Biochemist: The target is holin: MNWIQWLEFINNITAPFGFLLTIFTFLLARATRKKLEKTEEITLFNAERAQYLSKLDGIKTVIDESENRKDIIPEKIITNTLKLISELENNYPCLFKHDKITAVALKDIKALKDKTKIPLVEFLDPFNRLYSMFTNRKEIK

The starting nanobody, numbered sequentially along its chain, is: EVQLVESGGGVVQPGGSLRLSCVASRIDISNYWMAWYRQTPGNQRDWLATILYDGDTFYADSVKGRFTVSRDNAKNTVYLQMNSLRPEDTALYYCRDGPDNYWGQGTLVTVSS

A model of the two together, with the target as the first chain:
């Protein structure tokens, strides 16, 4: 067996492993990148969590302080809450848009989007559930 | 040790205007809602206005259209512009730091002819 034939033999055995290793490495890199994207998103969200909680707390306080506790929730309160939800879904889609557990928690507020003259009680229940998500860190994993 | 200092109160004639300031120290208000209240002797504090961290505002019905709350995060300051003042607006005016329930000492506004 001459030197050239020996090199061809080695190449025929090692080339399939090189190809399979390349495919395996590519698949691992994709999976790792997707996990890194979610982890980065969680880190960014937790750095801003106090800001989002402050907005919800401000809205809650306005509802509590309103002089006449109207049977119909003011539209500005609803639009401010929907604006926050949209910001969360746009900035943290892995946490709030694509995660089924988290997206269900936001569903009831989003269902109010096209309604008019929404009763206070119809708004408060889903709003308090949203507020509790931010005070309960277990909901954001 | 958050400190809120209200200023700009004084005596003004009915129909006049005043601008109150609330300067915060030892807290960065950029991420917090801020509010204005007022109190007359023997009564509870009345909520007037709230400004959220993103600049959105809410007003009590009694002052809507006459009072405007604003913020300047670079100066760590919240303002209350009061227009078309009435004698019933005479009160001690307080600034409130949102969730932490810190209050200033108040600035007196007197509306009299």
């Amino acid at each position: 067996m001459n030197w050239i034939q020996w090199l061809e033999f080695i190449n025929n055995i090692t080339a399939p492993f090189g190809f399979l290793l390349t495919i395996f490495t590519f698949l691992l890199a994709r999976a790792t990148r997707k996990k890194l994207e979610k982890t980065e998103e969680i880190t960014l969200f937790n750095a801003e969590r106090a800001q989002y909680l402050s907005k919800l707390d401000g809205i809650k306080t306005v509802i509590d302080e309103s002089e006449n506790r109207k049977d119909i929730i003011p539209e500005k309160i609803i639009t401010n809450t929907l604006k926050l939800i949209s910001e969360l879904e746009n900035n943290y889609p892995c946490l709030f848009k694509h995660d089924k557990i988290t997206a269900v928690a936001l569903k009831d507020i989003k269902a109010l989007k096209d309604k008019t003259k929404i009763p206070l009680v119809e708004f408060l229940d889903p709003f308090n559930r949203l507020y509790s998500m931010f005070t309960n860190r277990k909901e954001i994993k | 040790e958050v400190q809120l200092v209200e200023s700009g109160g004084g005596v003004v004639q009915p129909g006049g205007s005043l601008r109150l300031s609330c300067v915060a120290s030892r807290i960065d208000i950029s991420n917090y809602w801020m509010a204005w209240y007022r109190q007359t002797p023997g009564n509870q504090r009345d909520w007037l206005a709230t400004i959220l961290y993103d600049g959105d505002t809410f007003y009590a019905d009694s002052v809507k259209g006459r009072f405007t709350v604003s913020r300047d995060n670079a100066k760590n300051t919240v303002y209350l512009q009061m227009n078309s003042l009435r004698p019933e607006d005479t009160a001690l005016y307080y600034c409130r730091d949102g969730p932490d329930n810190y209050w200033g000492q108040g600035t007196l506004v007197t509306v009299s002819s």

Structural biologist: Every structure and binding verdict here comes from computation, not experiment.

Biochemist: Does Trp33→Phe/Leu52→Phe make the nanobody a weaker binder?

Structural biologist: Its CDR1 Trp33 hydrogen-bonds to holin's Ser54 and Asp57 and rests on Gly58 and Thr61, while CDR2 Leu52 covers holin's Lys55 and Gly58. Yes, far weaker in prediction, with no reliable pose. Phenylalanine lacks tryptophan's breadth and ring NH, which may matter, but the changes aren't separable.

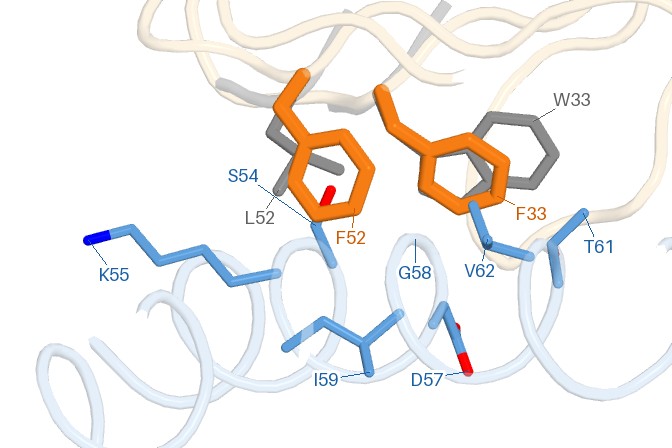
Trp33→Phe/Leu52→Phe near holin's Ser54, Asp57 and Gly58, with old side chains gray, new ones orange and target residues blue. Here and below, any dashes link polar atoms that lie close in one sampled model; the text goes by what most predictions agree on, which may be fewer bonds.

Biochemist: Give me a call on Asn31→Pro/Thr50→Ile/Tyr53→Asn: keep, cut, or indifferent?

Structural biologist: Asn31's backbone bonds to holin's Ser54, Thr50 touches its Val62, and Tyr53 lies against its Gln51 and Lys55. Keep; predicted binding improves, making this the reference. Pro31 retains the bond, Asn53 bonds to holin's Gln51 backbone, and Ile50 reaches both Thr61 and Val62. Isoleucine plausibly suits that nonpolar patch, though no single change earns the credit.

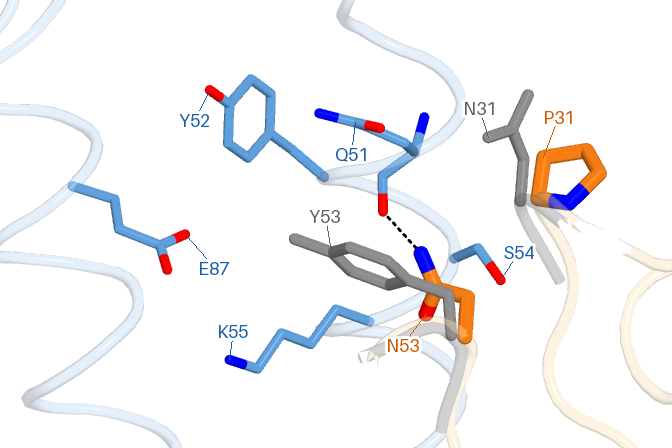
Tyr53→Asn/Asn31→Pro beside holin's Gln51, Ser54 and Lys55.

Biochemist: Assess whether Asp56→Gln/Thr57→Asp is likely to gain or lose affinity.

Structural biologist: In CDR2, Asp56 touches holin's Asn80, and Thr57's backbone bonds to its Lys76. Likely neither; predicted affinity holds, and the reference stays. Both contacts survive. The binder's new Asp57 forms a salt bridge with Lys76, but its Asp54 loses one with holin's Lys83, perhaps an even trade.

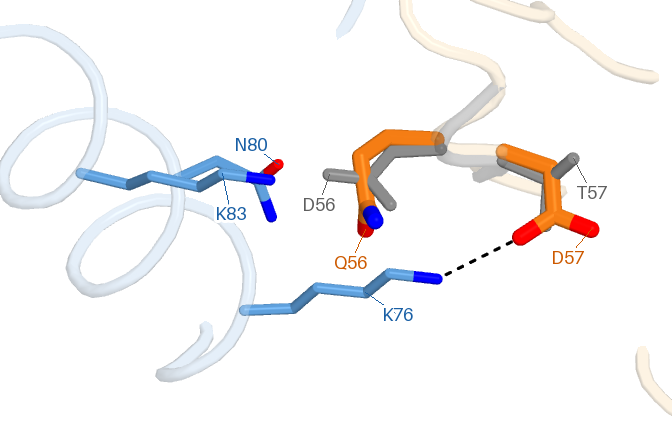
Asp56→Gln/Thr57→Asp near holin's Lys76, Asn80 and Lys83.

Biochemist: Does Ile50→Val/Thr57→Ile/Phe58→Arg weaken binding?

Structural biologist: Ile50 covers holin's Thr61 and Val62, Thr57 bonds to its Lys76, and Phe58 nestles among its Val62, Lys76, Ile77 and Asn80. Yes, predicted binding drops sharply, with no credible pose. One suspect is arginine's charge in a largely greasy site beside a lysine.

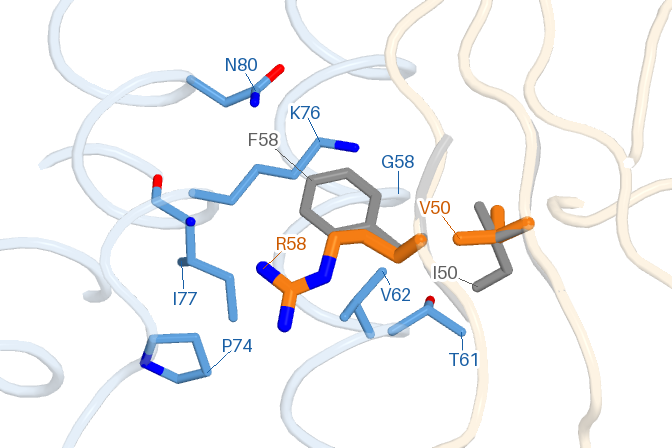
Phe58→Arg/Ile50→Val laid onto the earlier pose, near holin's Val62, Lys76 and Ile77.

Biochemist: Keep or cut Tyr32→Trp/Arg96→Gly?

Structural biologist: Tyr32 only grazes holin's Ser54, while CDR3 Arg96 forms a salt bridge with its Glu65. Cut; modelled binding is much worse, and the pose is uncertain. Glycine cannot pair with that acid, and tryptophan may crowd CDR1.

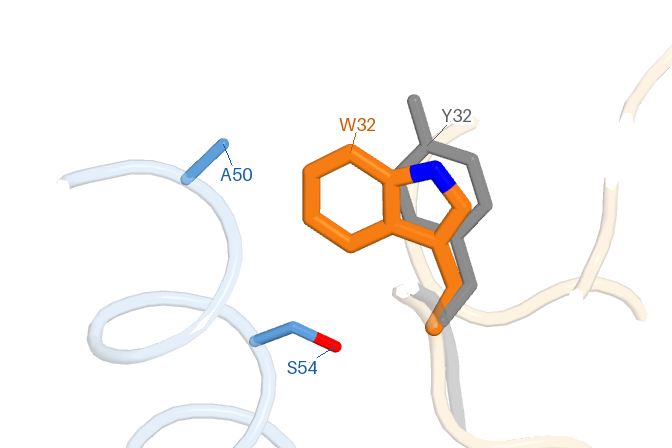
Tyr32→Trp laid onto the earlier pose, near holin's Ala50 and Ser54.

Biochemist: Is Asp56→Thr/Arg96→Tyr likely to gain or lose affinity?

Structural biologist: The old residues meet holin's Asn80 and Glu65, respectively. Likely to lose affinity. Thr56 hydrogen-bonds to Asn80, but Tyr96 finds no lasting partner, and the binder's Asp54 lets go of holin's Lys83. Two missing salt bridges probably outweigh the new bond.

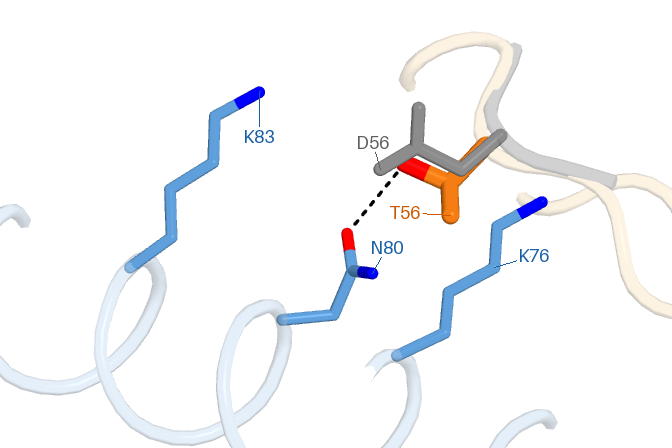
Asp56→Thr near holin's Lys76, Asn80 and Lys83.

Biochemist: Does Tyr32→Glu/Phe58→Leu make a weaker binder?

Structural biologist: Tyr32 skims holin's Ser54, and Phe58 occupies the site by its Ile77. Yes, much weaker in the model. Glu32 stays peripheral, and Leu58 keeps holin's Val62, Lys76 and Ile77 but misses Asn80. The binder's Trp33 also loses its backbone bond to Ser54, so disturbance of CDR1 could be responsible.

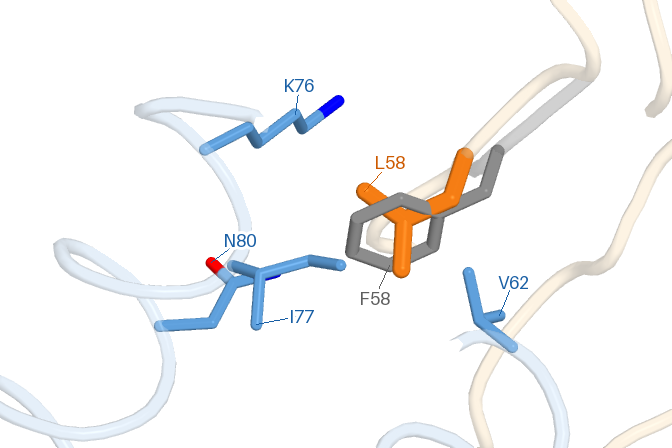
Phe58→Leu among holin's Val62, Lys76, Ile77 and Asn80.

Biochemist: What's your call on Asn53→Tyr/Pro99→Asn?

Structural biologist: Asn53 bonds to holin's Gln51 backbone, and CDR3 Pro99 brushes its Ser54 and Asp57. Keep; computed binding improves, giving a new reference. The restored Tyr53 lies against holin's Gln51 and Lys55 and hydrogen-bonds to Glu87, while Asn99 makes no stable contact. Tyrosine's ring and hydroxyl seem the likelier explanation, though a CDR3 effect remains possible.

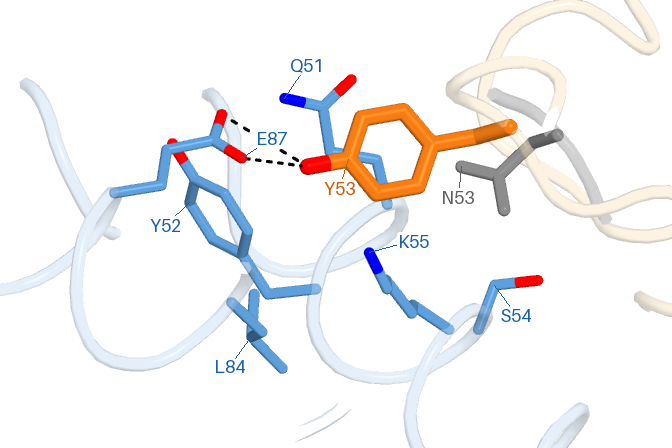
Asn53→Tyr beside holin's Gln51, Lys55 and Glu87.

Biochemist: Assess the affinity of Tyr32→Ser/Tyr53→Trp/Gly98→Asn.

Structural biologist: Tyr53 holds the contacts just described, while Tyr32 and Gly98 hardly reach holin. Likely a large loss. Trp53 meets holin's Lys55 and Ile59 but abandons Gln51 and Glu87. Asn98 bonds to holin's Ser54, while the binder's Trp33 loses its hold there. The new contacts probably replace better ones.

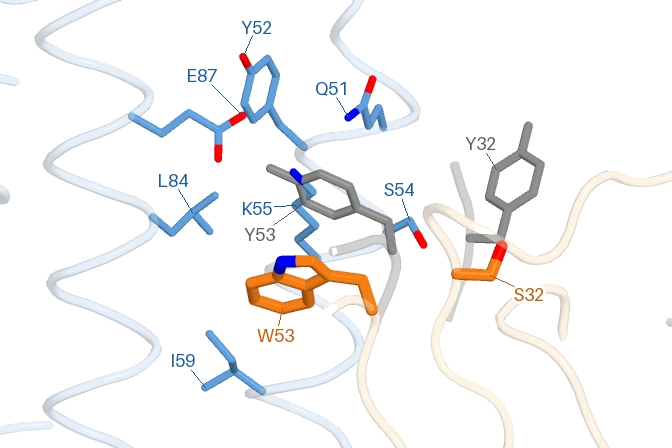
Tyr53→Trp/Tyr32→Ser near holin's Ser54, Lys55, Ile59 and Glu87.

Biochemist: Does Leu52→Val/Tyr53→Ile weaken binding?

Structural biologist: Together the old pair spans holin's Gln51, Lys55, Gly58 and Glu87. Yes, severely by prediction, and no convincing pose emerges. These shorter, beta-branched side chains may fall short of the helix, and isoleucine offers Glu87 no hydroxyl.

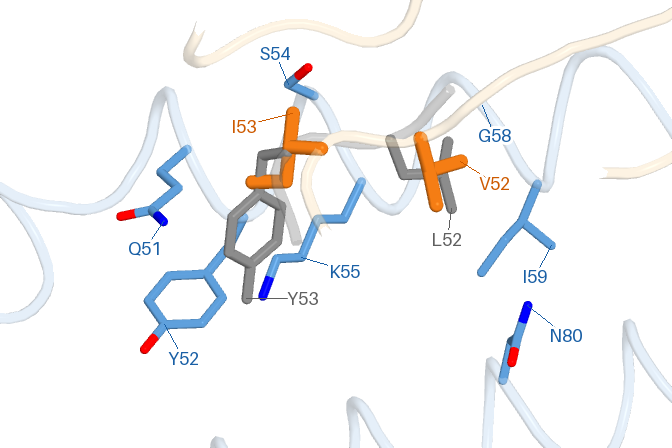
Tyr53→Ile/Leu52→Val near holin's Gln51, Lys55 and Gly58.

Biochemist: Keep or cut Tyr32→Arg/Asp56→Glu/Phe58→Tyr?

Structural biologist: Tyr32 is peripheral, Asp56 now pairs with holin's Lys55 and Lys83, and Phe58 sits by its Ile77. Cut; predicted binding worsens greatly. Glu56 and Tyr58 both hydrogen-bond to holin's Asn80, but Glu56 keeps only the Lys83 bridge. The binder's Tyr53 also loses holin's Glu87, and its Asp54 loses Lys83, suggesting a disrupted CDR2 network.

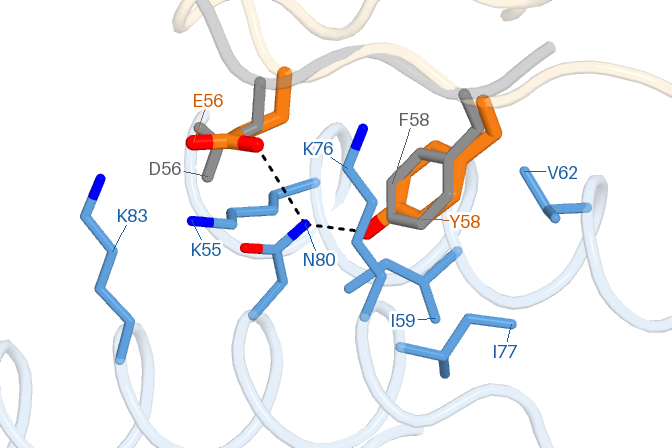
Phe58→Tyr/Asp56→Glu near holin's Lys55, Asn80 and Lys83.

Biochemist: Would Thr57→Val/Phe58→Leu/Arg96→Glu gain or lose affinity?

Structural biologist: Thr57 and Phe58 both engage holin's Lys76, and Arg96 pairs with its Glu65. A heavy loss is expected, with no dependable pose. Placing an acid opposite Glu65 plausibly turns attraction into repulsion, although that change isn't isolated.

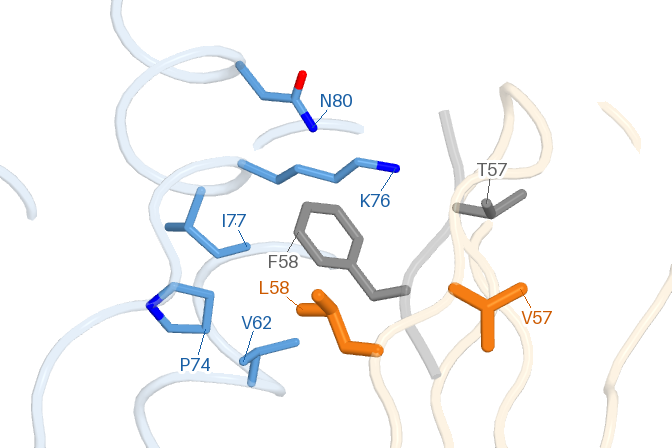
Phe58→Leu/Thr57→Val near holin's Val62, Lys76 and Ile77.

Biochemist: Does Tyr32→His/Asp56→Tyr/Gly98→Leu make a weaker binder?

Structural biologist: Asp56 bridges holin's Lys55 and Lys83; the other two barely reach the target. Yes, far weaker as modelled, and the pose shifts. His32 makes no steady contact, Tyr56 leans on holin's Lys76, and Leu98 meets its Ser54, Lys55 and Gly58. Lost charge pairing and added CDR3 bulk may both displace the nanobody.

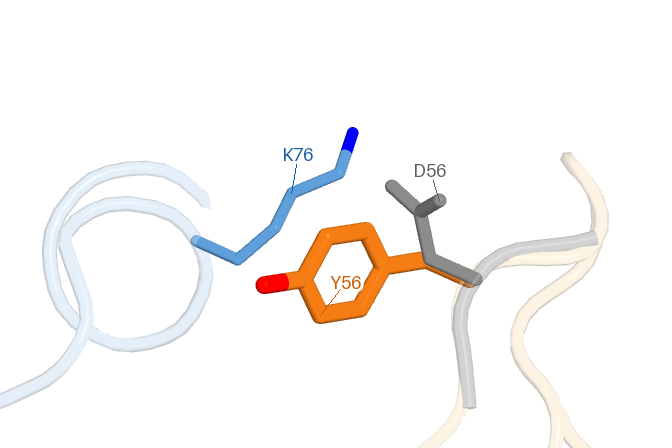
Asp56→Tyr near holin's Lys76, with the old binder laid onto the new pose.

Biochemist: Your call on Trp33→Arg/Phe58→Ser?

Structural biologist: Trp33 stretches from holin's Ser54 to Thr61, and Phe58 covers its Val62 and Ile77. Cut; predicted binding falls steeply, without a trustworthy pose. Swapping both rings for polar side chains probably removes too much nonpolar contact.

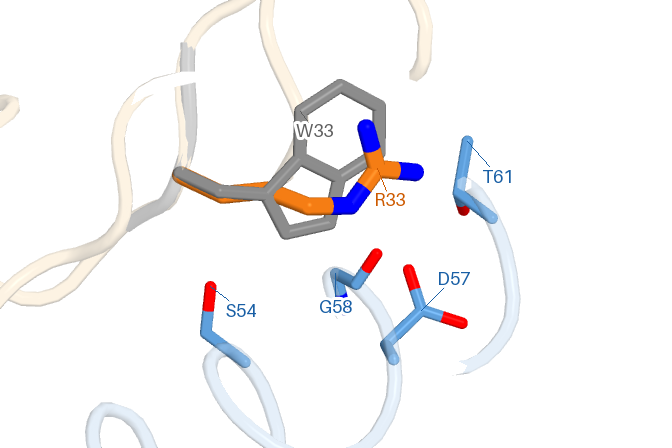
Trp33→Arg laid onto the earlier pose, near holin's Ser54, Asp57, Gly58 and Thr61.

Biochemist: Assess Thr57→Ala/Phe58→Tyr for affinity.

Structural biologist: Thr57's backbone bonds to holin's Lys76, and Phe58 lies between its Val62 and Asn80. Likely to lose a great deal. Ala57 preserves the bond and Tyr58 adds one to Asn80, yet the binder's Tyr53 loses holin's Glu87. That happens in both Tyr58 variants, so the extra hydroxyl may nudge CDR2 out of place.

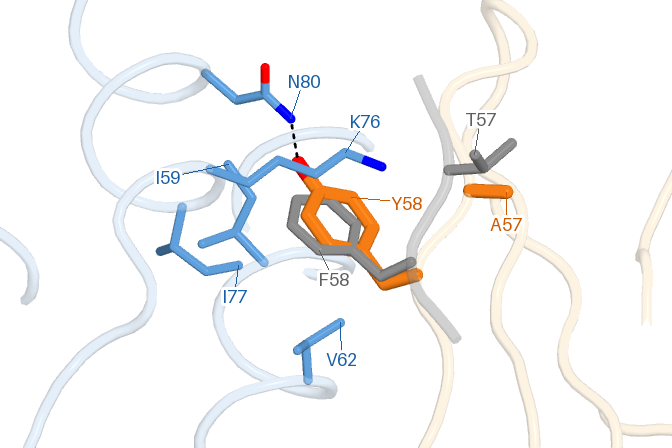
Phe58→Tyr/Thr57→Ala near holin's Lys76, Ile77 and Asn80.

Biochemist: Does Leu52→Phe/Phe58→Leu weaken binding?

Structural biologist: Leu52 rests on holin's Lys55 and Gly58, and Phe58 on its Val62, Lys76, Ile77 and Asn80. No, predicted binding is stronger, and this becomes the reference. Phe52 additionally reaches holin's Ile59. Leu58 gives up Asn80, which the binder's Thr57 backbone now bonds to. Both changes appear earlier in poorly faring combinations, so either their companions were at fault or these two complement each other.

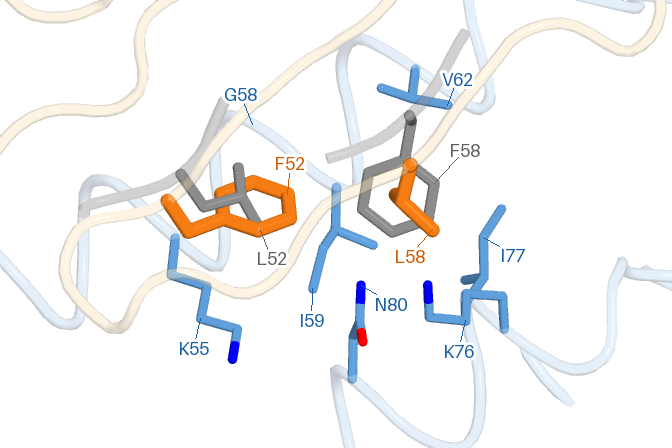
Phe58→Leu/Leu52→Phe near holin's Lys55, Ile59, Val62 and Ile77.

Biochemist: Which design is best overall?

Structural biologist: That one, with a confidently modelled interface and predicted binding far better than the start. It carries Asn31→Pro/Thr50→Ile/Leu52→Phe/Phe58→Leu/Pro99→Asn: EVQLVESGGGVVQPGGSLRLSCVASRIDISPYWMAWYRQTPGNQRDWLAIIFYDGDTLYADSVKGRFTVSRDNAKNTVYLQMNSLRPEDTALYYCRDGNDNYWGQGTLVTVSS

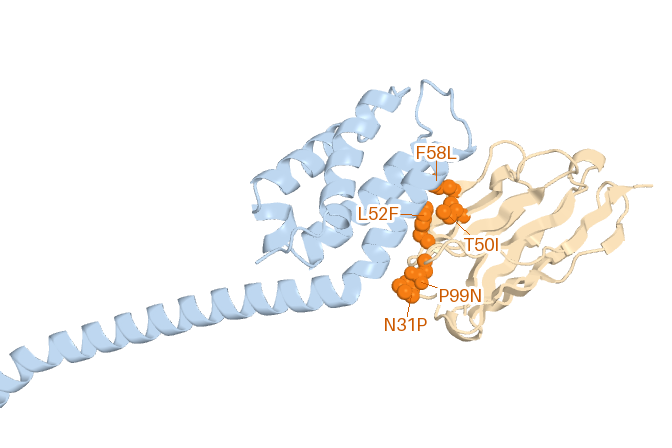
The final complex, with holin pale blue, the nanobody pale orange and side chains differing from the start as orange spheres.

Biochemist: What does holin want from a binder?

Structural biologist: The predictions favor a nonpolar center on its helices. The binder's Trp33, Ile50 and Phe52 cover holin's Gly58, where the missing side chain leaves room for bulk. Framework Trp47 meets holin's Val62, and Leu58 covers Val62 and Ile77.

Around that, they favor matched polar partners: the binder's Tyr53 for holin's Glu87, Asp54 and Asp56 for Lys55, Asp56 also for Lys83, Asp61 for Lys70, and Tyr37 and Arg96 for Glu65.

They disfavor replacing the binder's Trp33 or Arg96, putting polar groups at 58, and altering Tyr32 or Gly98, slight as those two residues' contacts are. All these changes come in combinations, so each lesson is an inference.